# A minibinder for a Pseudomonas Orf172 domain protein

The starting design is an 86-residue minibinder that sets its strands and loops against a bacteriophage T5 Orf172 DNA-binding domain-containing protein from Pseudomonas.

Target: MSSFGFVYILANEAMPGVYKVGATDHSPNRRAIELSRGTGVPAPYSVVFYGEVDGAFAWEKKVHLALAGRRVTESREFFRGPLIDIIRAVEGDGELYSDWDSDEAKEAREPGCMNRHNPLWFEKNLYPPGYIERLRRERA

Starting design: QKLSNLKIEIERENERHIKVAIDAPNLNLSDEDFKEIFSLVKEKYPDVDLSKILVSIYYKDGSSHKILPGGKKFGMTKDGDRIEIK

Predicted starting complex, target first:
């Protein structure tokens, strides 16, 4: 029943202000690539945010319920922003073990933050994008 | 290559997640290697309860190992595929 995995937020330039919320037991980046190949997808999806959680598919359902008022259509998993409200719903109240922010997510949390990036040695190419930025919260 | 000869960085991302970065491409870690990594984690964070923490081990090639609360492990390839390990 319970499966450890990722809950993630995708953006698409063809759908500004609309985000897909999903779950996977593989990587969110891999899932975004798979979804981008779908017939009728007008531009590639990009991963904006993800977190690791126990019972990822059950958590996804709870997040979808919390975002019901933002749902674009009842049969689809797309939700209207602002992005920060979608991120807060996925974060919940301590459910995630990890989280990863894209530059877009970081800007949503703290406008102007990307002007202060100063990566540590292990931020180069050793990690998925975003983990490095979270570790930089320590003062330079 | 032995772990003691490698640059290893350990950082607590939050109260539920510890990240371990190993400056090597990818390592086929033995059970003893995992025990050594856990010892280093406990040395740096003596009060940590590993039964409640996700430990992520990242390698230079972009692959990783994930150790779940409770001790179950899996690998992630550089392409994002989940691989079960012993």
């Amino acid at each position: 029943m319970s499966s450890f995995g990722f809950v993630y937020i995708l953006a698409n330039e063809a759908m500004p202000g609309v985000y897909k919320v999903g779950a996977t037991d593989h990587s969110p980046n891999r899932r975004a690539i798979e979804l981008s190949r779908g017939t009728g997808v007008p531009a590639p999806y990009s991963v904006v945010f993800y977190g690791e959680v126990d019972g990822a598919f059950a958590w996804e359902k709870k997040v979808h319920l919390a975002l019901a008022g933002r749902r674009v259509t009842e049969s689809r998993e797309f939700f209207r922003g602002p992005l920060i409200d979608i991120i807060r719903a996925v974060e919940g109240d301590g459910e995630l073990y990890s989280d990863w922010d894209s530059d877009e997510a970081k800007e949503a949390r703290e406008p102007g933050c990307m002007n202060r990036h100063n990566p540590l040695w292990f931020e180069k190419n050793l990690y998925p994008p975003g983990y490095i930025e979270r570790l930089r919260r320590e003062r330079a | 290559q032995k772990l003691s000869n490698l640059k290893i960085e350990i950082e607590r991302e939050n109260e539920r997640h510890i990240k371990v970065a190993i400056d090597a491409p990818n390592l086929n870690l033995s059970d003893e290697d995992f025990k050594e990594i856990f010892s280093l984690v406990k040395e740096k964070y003596p009060d940590v309860d590993l039964s409640k923490i996700l430990v992520s081990i990242y390698y230079k090639d972009g692959s990783s190992h994930k150790i779940l609360p409770g001790g179950k492990k899996f690998g992630m390839t550089k392409d994002g595929d989940r691989i079960e390990i012993k």

Every complex here is a computed model, and the binding outcomes are predicted from those models, not measured.

Binder Leu54, Leu68 and Pro69 cover a patch formed by target Phe4 and Tyr97, while binder Asn14 and Arg16 hydrogen-bond to the nearby target backbone. Binder Met76 and Gly80 meet the target's His26–Ser27 loop. Salt bridges join binder Lys66 to target Glu52 and binder Asp81 to target Arg30. Each round modifies the current lead, the best design so far.

## The margins of the interface

Round 1 makes the change K19F on binder strand 2, where Lys19 has no lasting contact with the target. It is predicted to diminish binding sharply, and the variant cannot be placed reliably. The contacts offer no explanation.

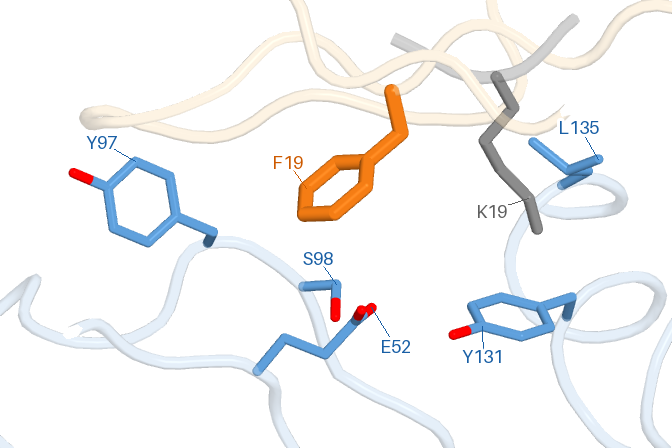
K19F is overlaid on the earlier pose, with the old side chain gray, the new one orange, and target residues including Glu52, Tyr97 and Tyr131 blue. Throughout, dashed lines are the polar contacts of just the one model drawn; the text goes by what most predictions agree on, which may be fewer bonds.

Round 2 tries D23L at a binder loop aspartate that also lacks a steady partner on the target. This is expected to reduce affinity greatly, and no dependable pose emerges. Aspartate often stabilizes turns, so the binder's own fold may suffer.

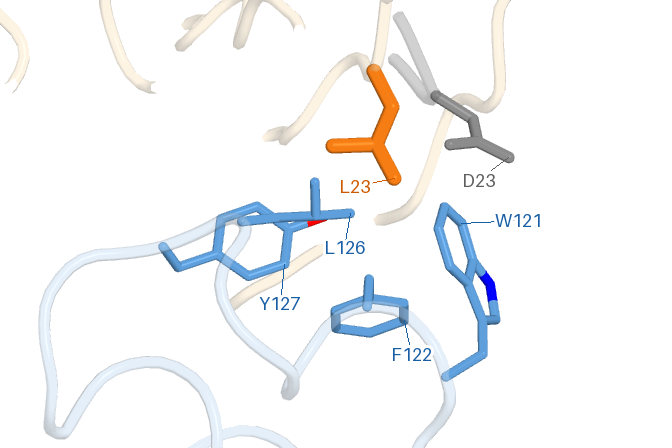
D23L is laid onto the earlier pose near target Trp121, Phe122, Leu126 and Tyr127.

Round 3 combines L50F/Y58H. The binder's loop residue Leu50 makes no regular target contact, while its Tyr58, on strand 3, rests against target Tyr131. Predicted binding stays about the same. Phe50 finds no partner, and His58 only grazes target Pro129 and Tyr131.

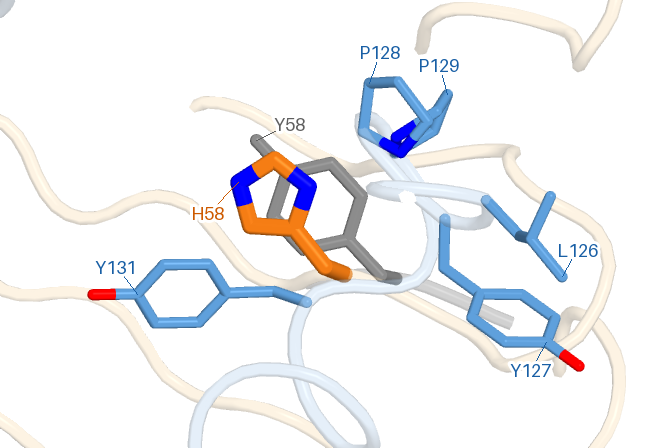
Y58H is shown with target Leu126, Tyr127, Pro128, Pro129 and Tyr131.

Round 4 takes Y58H alone, again replacing the ring that lies on target Tyr131. Affinity is expected to hold level. The binder shifts and His58 has no consistent contact, suggesting that the original packing contributes little.

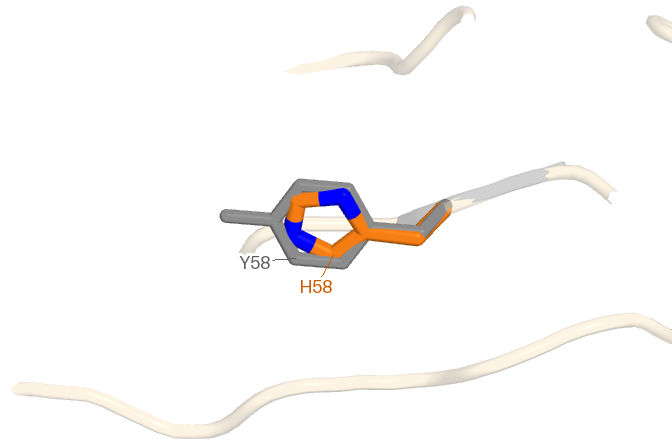
Y58H is shown with the old binder laid onto the new pose and no target residue near enough to draw.

## The edge strands and the adjoining sheet

Round 5 introduces G80N on binder strand 6, where the glycine backbone hydrogen-bonds to that of target Ser27. The change is predicted to diminish binding. In a shifted pose, Asn80 retains a hydrogen bond to Ser27 and both bonds to and leans on target Tyr50. Other contacts form, but binder Leu54 leaves target Phe4 and binder Arg16 loses its hydrogen bond to target Tyr97. Making room for a side chain probably pulls the binder off more valuable contacts.

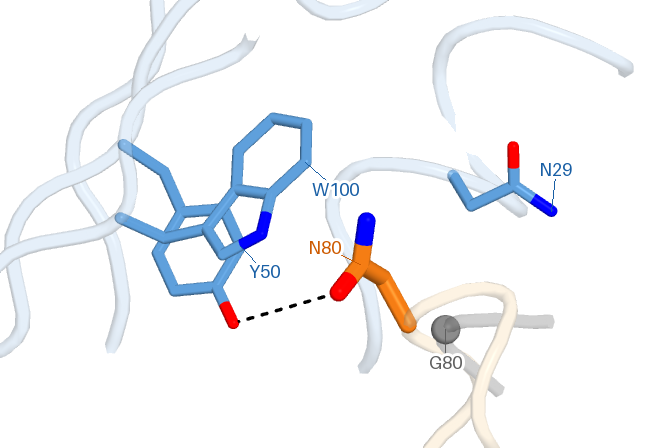
G80N appears with target Asn29, Tyr50 and Trp100, the old binder laid onto the new pose.

Round 6 pairs E13D/R16D. Binder Glu13, on strand 1, sits near the like-charged target Asp99. In the next loop, binder Arg16 hydrogen-bonds to the backbone of target Gly94 and Glu95, and also bonds to and lies along Tyr97. Together the changes are expected to reduce affinity severely, with no trustworthy pose. Asp16 lacks arginine's reach and hydrogen-bond donors and may be repelled by this acidic region, although Asp13 could share the blame.

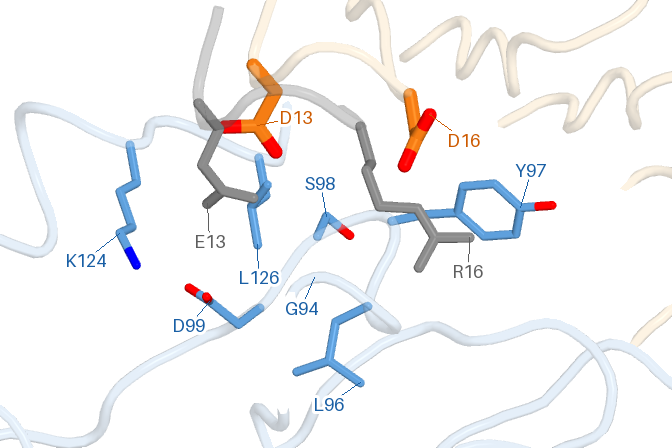
E13D/R16D is shown among target residues including Gly94, Tyr97 and Asp99.

Round 7 returns to the binder tyrosine beside target Tyr131 with Y58S. Binding is predicted to be essentially unaffected. The pose moves, Ser58 makes no stable contact, and binder Asp81 settles against target Arg30. With histidine and serine both tolerated, a ring seems dispensable here.

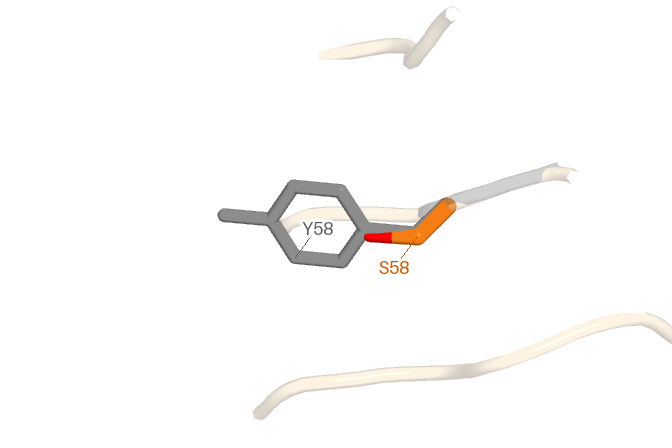
Y58S is shown with the old binder on the new pose and no target residue within drawing range.

Round 8 tests A21V on binder strand 2, where alanine brushes target Trp121 and Phe122. It is predicted to boost binding, and this variant replaces the starting design as the current lead. Val21 has no steady target contact, but the pose shifts and binder Glu13 is no longer close to target Asp99. Valine's preference for strands may steady the sheet. Charge relief alone is an unlikely explanation, since the same pair separates in round 7 without benefit.

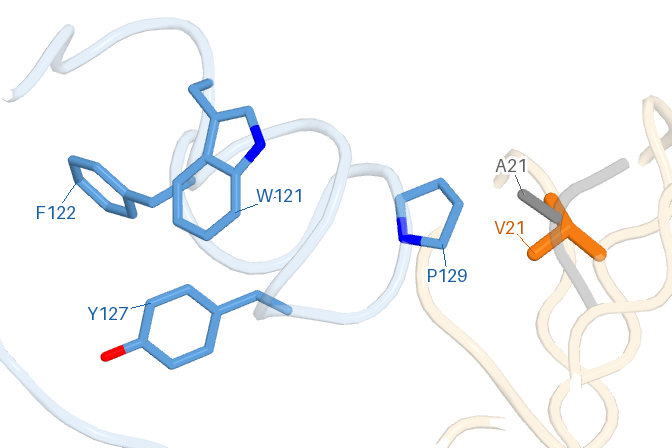
A21V is shown with target Trp121, Phe122, Tyr127 and Pro129.

## Around target Phe4, Glu52 and Tyr97

Round 9 applies L54F to the binder's strand 3 leucine, which nestles against target Phe4, Glu52 and Tyr97. This is expected to reduce affinity substantially. Phe54 touches the same residues, but the binder moves, losing the hydrogen bonds from its Arg16 to target Tyr97 and from its Gly80 to target Ser27. The ring appears too bulky for the rest of the interface to stay seated.

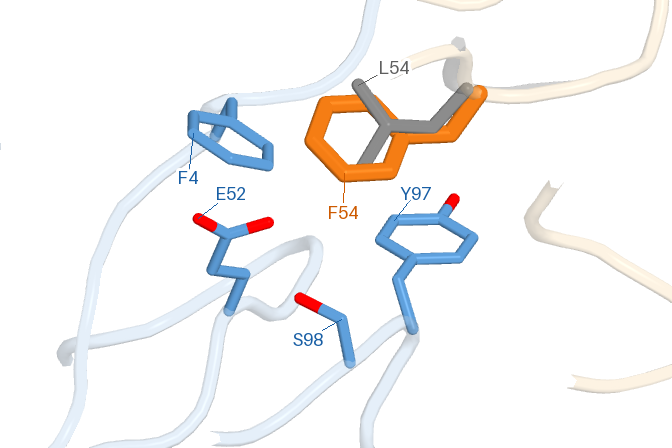
L54F appears with target Phe4, Glu52, Tyr97 and Ser98, the old binder laid onto the new pose.

Round 10 brings R16K/L68I. Binder Arg16 engages target Gly94, Glu95 and Tyr97, and binder Leu68, on strand 4, touches target Phe4. The pair is expected to enhance affinity, and both changes join A21V in the current lead. In the adjusted pose, Lys16 bonds to the Gly94 backbone and lies along Tyr97, while Ile68 stays on Phe4. A better fit may outweigh the lost hydrogen bonds, but neither change can be credited separately.

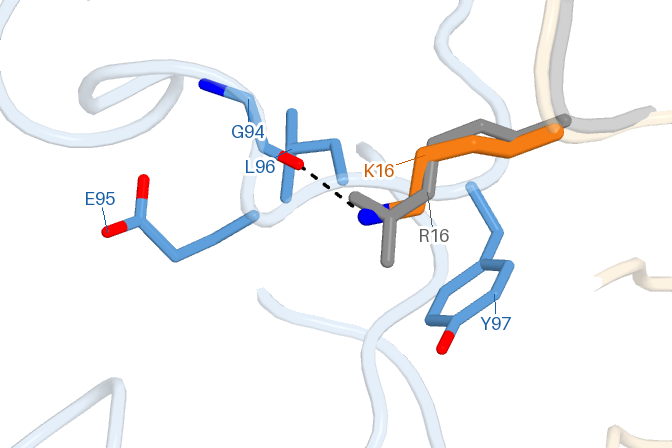
R16K is shown beside target Gly94, Glu95, Leu96 and Tyr97.

Round 11 makes K66R on binder strand 4, at the salt bridge to target Glu52. Expected affinity hardly moves, so the current lead keeps lysine. Arg66 preserves the bridge and presses against Glu52, while binder Leu54 loses contact with that residue as the pose shifts. Either positive side chain seems to serve.

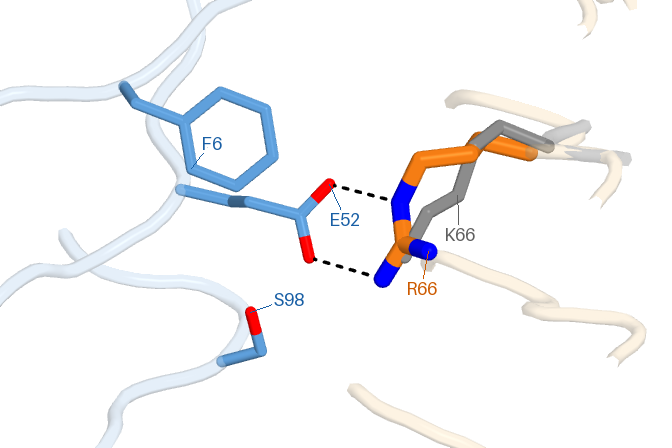
K66R is shown with target Phe6, Glu52 and Ser98.

## The target's loops and the aromatic patch

Round 12 tries D79E in a binder loop, where aspartate only skims target Arg30. The prediction is for similar binding, and the change is not kept. Glu79 lightly touches target Ser27 and Arg30, so its extra length apparently buys no firm interaction.

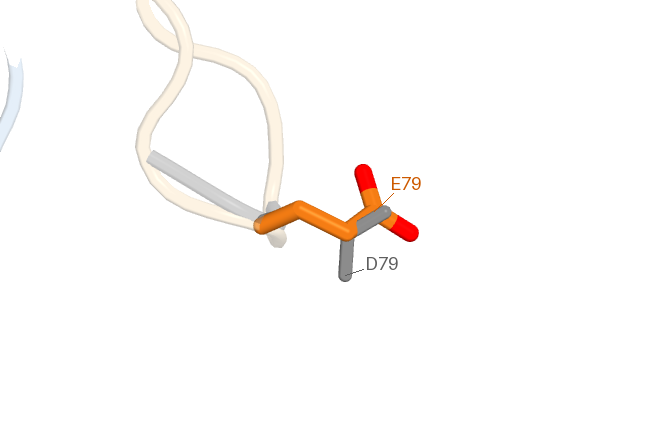
D79E is shown with no target residue close enough to draw.

Round 13 combines K16E/D79A, replacing the binder lysine on target Gly94 and Tyr97 and the aspartate near target Arg30. These changes are predicted to diminish binding greatly, and the complex has no well-defined arrangement. A glutamate side chain cannot donate a hydrogen bond to the target backbone. As in round 6, an acid at position 16 is the likely culprit, though neither round isolates it.

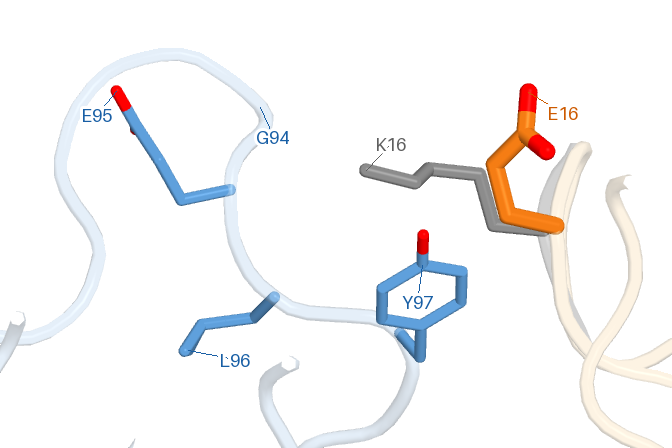
K16E is laid onto the earlier pose beside target Gly94, Glu95, Leu96 and Tyr97.

Round 14 places L54K at the binder leucine that contacts target Phe4, Glu52 and Tyr97. Lysine is expected to reduce affinity steeply, leaving the binder's placement uncertain. Burying a charge between aromatic rings probably costs more than pairing with Glu52 could repay.

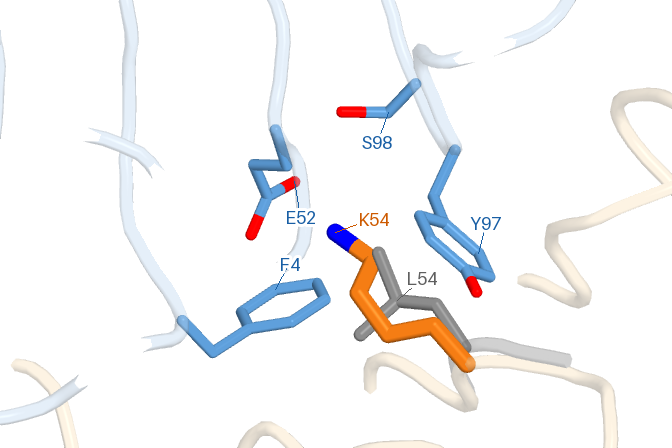
L54K is laid onto the earlier pose among target Phe4, Glu52, Tyr97 and Ser98.

Round 15 introduces P69R at a binder loop proline that now rests on target Phe4 and Tyr97. It is predicted to diminish binding drastically, and no convincing pose results. Proline plausibly supplies both a rigid turn and a compact nonpolar surface, and arginine offers neither.

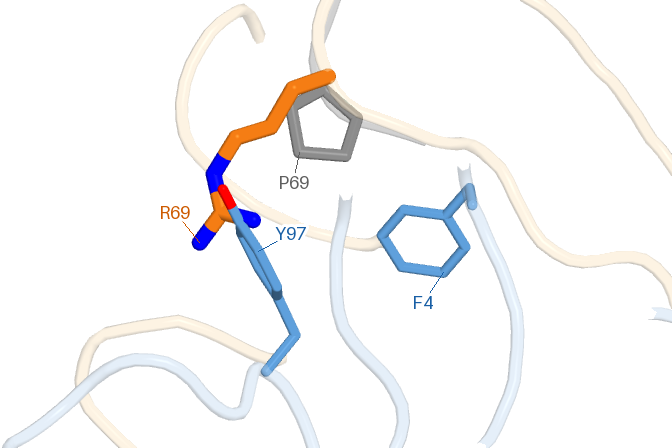
P69R is laid onto the earlier pose against target Phe4 and Tyr97.

Round 16 makes M76L on binder strand 5, where methionine now lies against target Phe6 and His26. The change is predicted to boost binding and enters the current lead. Leu76 keeps both partners. As the pose shifts, binder Arg82 trades a hydrogen bond with target His26 for one to the Asp25 backbone. Leucine is less flexible than methionine and may fill this site at a lower entropic cost.

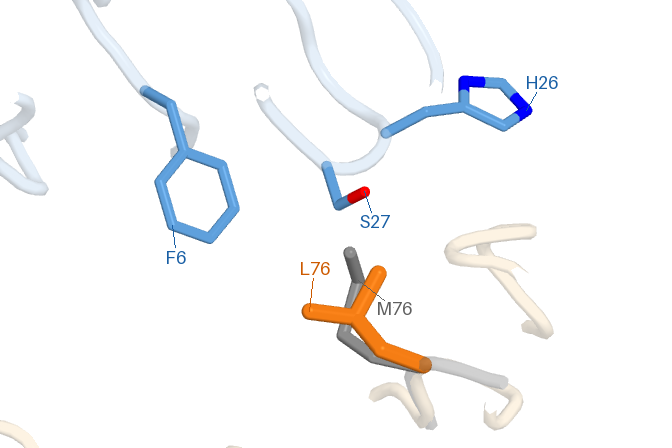
M76L appears with target Phe6, His26 and Ser27, the old binder laid onto the new pose.

## The interface as a whole

The best design overall carries A21V/R16K/L68I/M76L. Together these changes are expected to enhance affinity greatly over the start, and the interface is modeled with confidence.

Final design: QKLSNLKIEIERENEKHIKVVIDAPNLNLSDEDFKEIFSLVKEKYPDVDLSKILVSIYYKDGSSHKIIPGGKKFGLTKDGDRIEIK

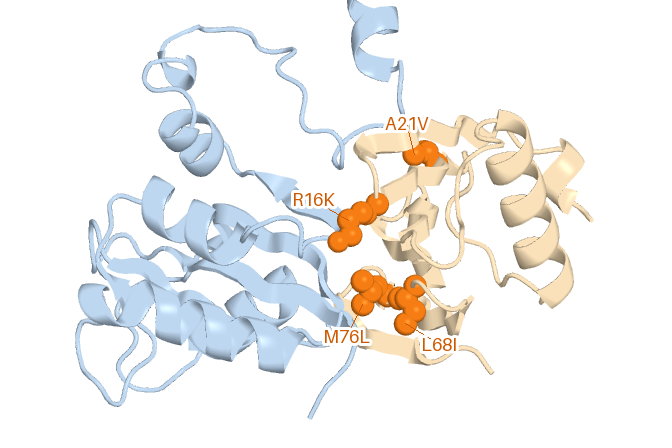
The final complex shows the target in pale blue and the binder in pale orange, with side chains that differ from the start as orange spheres.

The predictions favor compact nonpolar side chains against the target's aromatic residues: binder Leu54 and Pro69 on target Phe4 and Tyr97, binder Ile68 on target Phe4, and binder Leu76 on target Phe6 and His26. They also prefer valine to alanine at binder position 21, apparently for indirect reasons, while position 58 is permissive.

Around this core, the models favor a long, positive hydrogen-bond donor at binder position 16, facing target Gly94 and Tyr97, and accept lysine or arginine at 66, facing target Glu52. Glycine at binder position 80 suits backbone pairing with target Ser27. Binder Asn14 and Arg82 bond to the target backbone, His17 rests on target Ser98, and Asp81 pairs with target Arg30, though no round varies these residues.

The predictions argue against extra bulk or a positive charge at binder position 54, arginine at 69, asparagine at 80 and probably any acid at 16. They also warn against making binder Lys19 or Asp23 hydrophobic, since a residue can matter without steadily touching the target.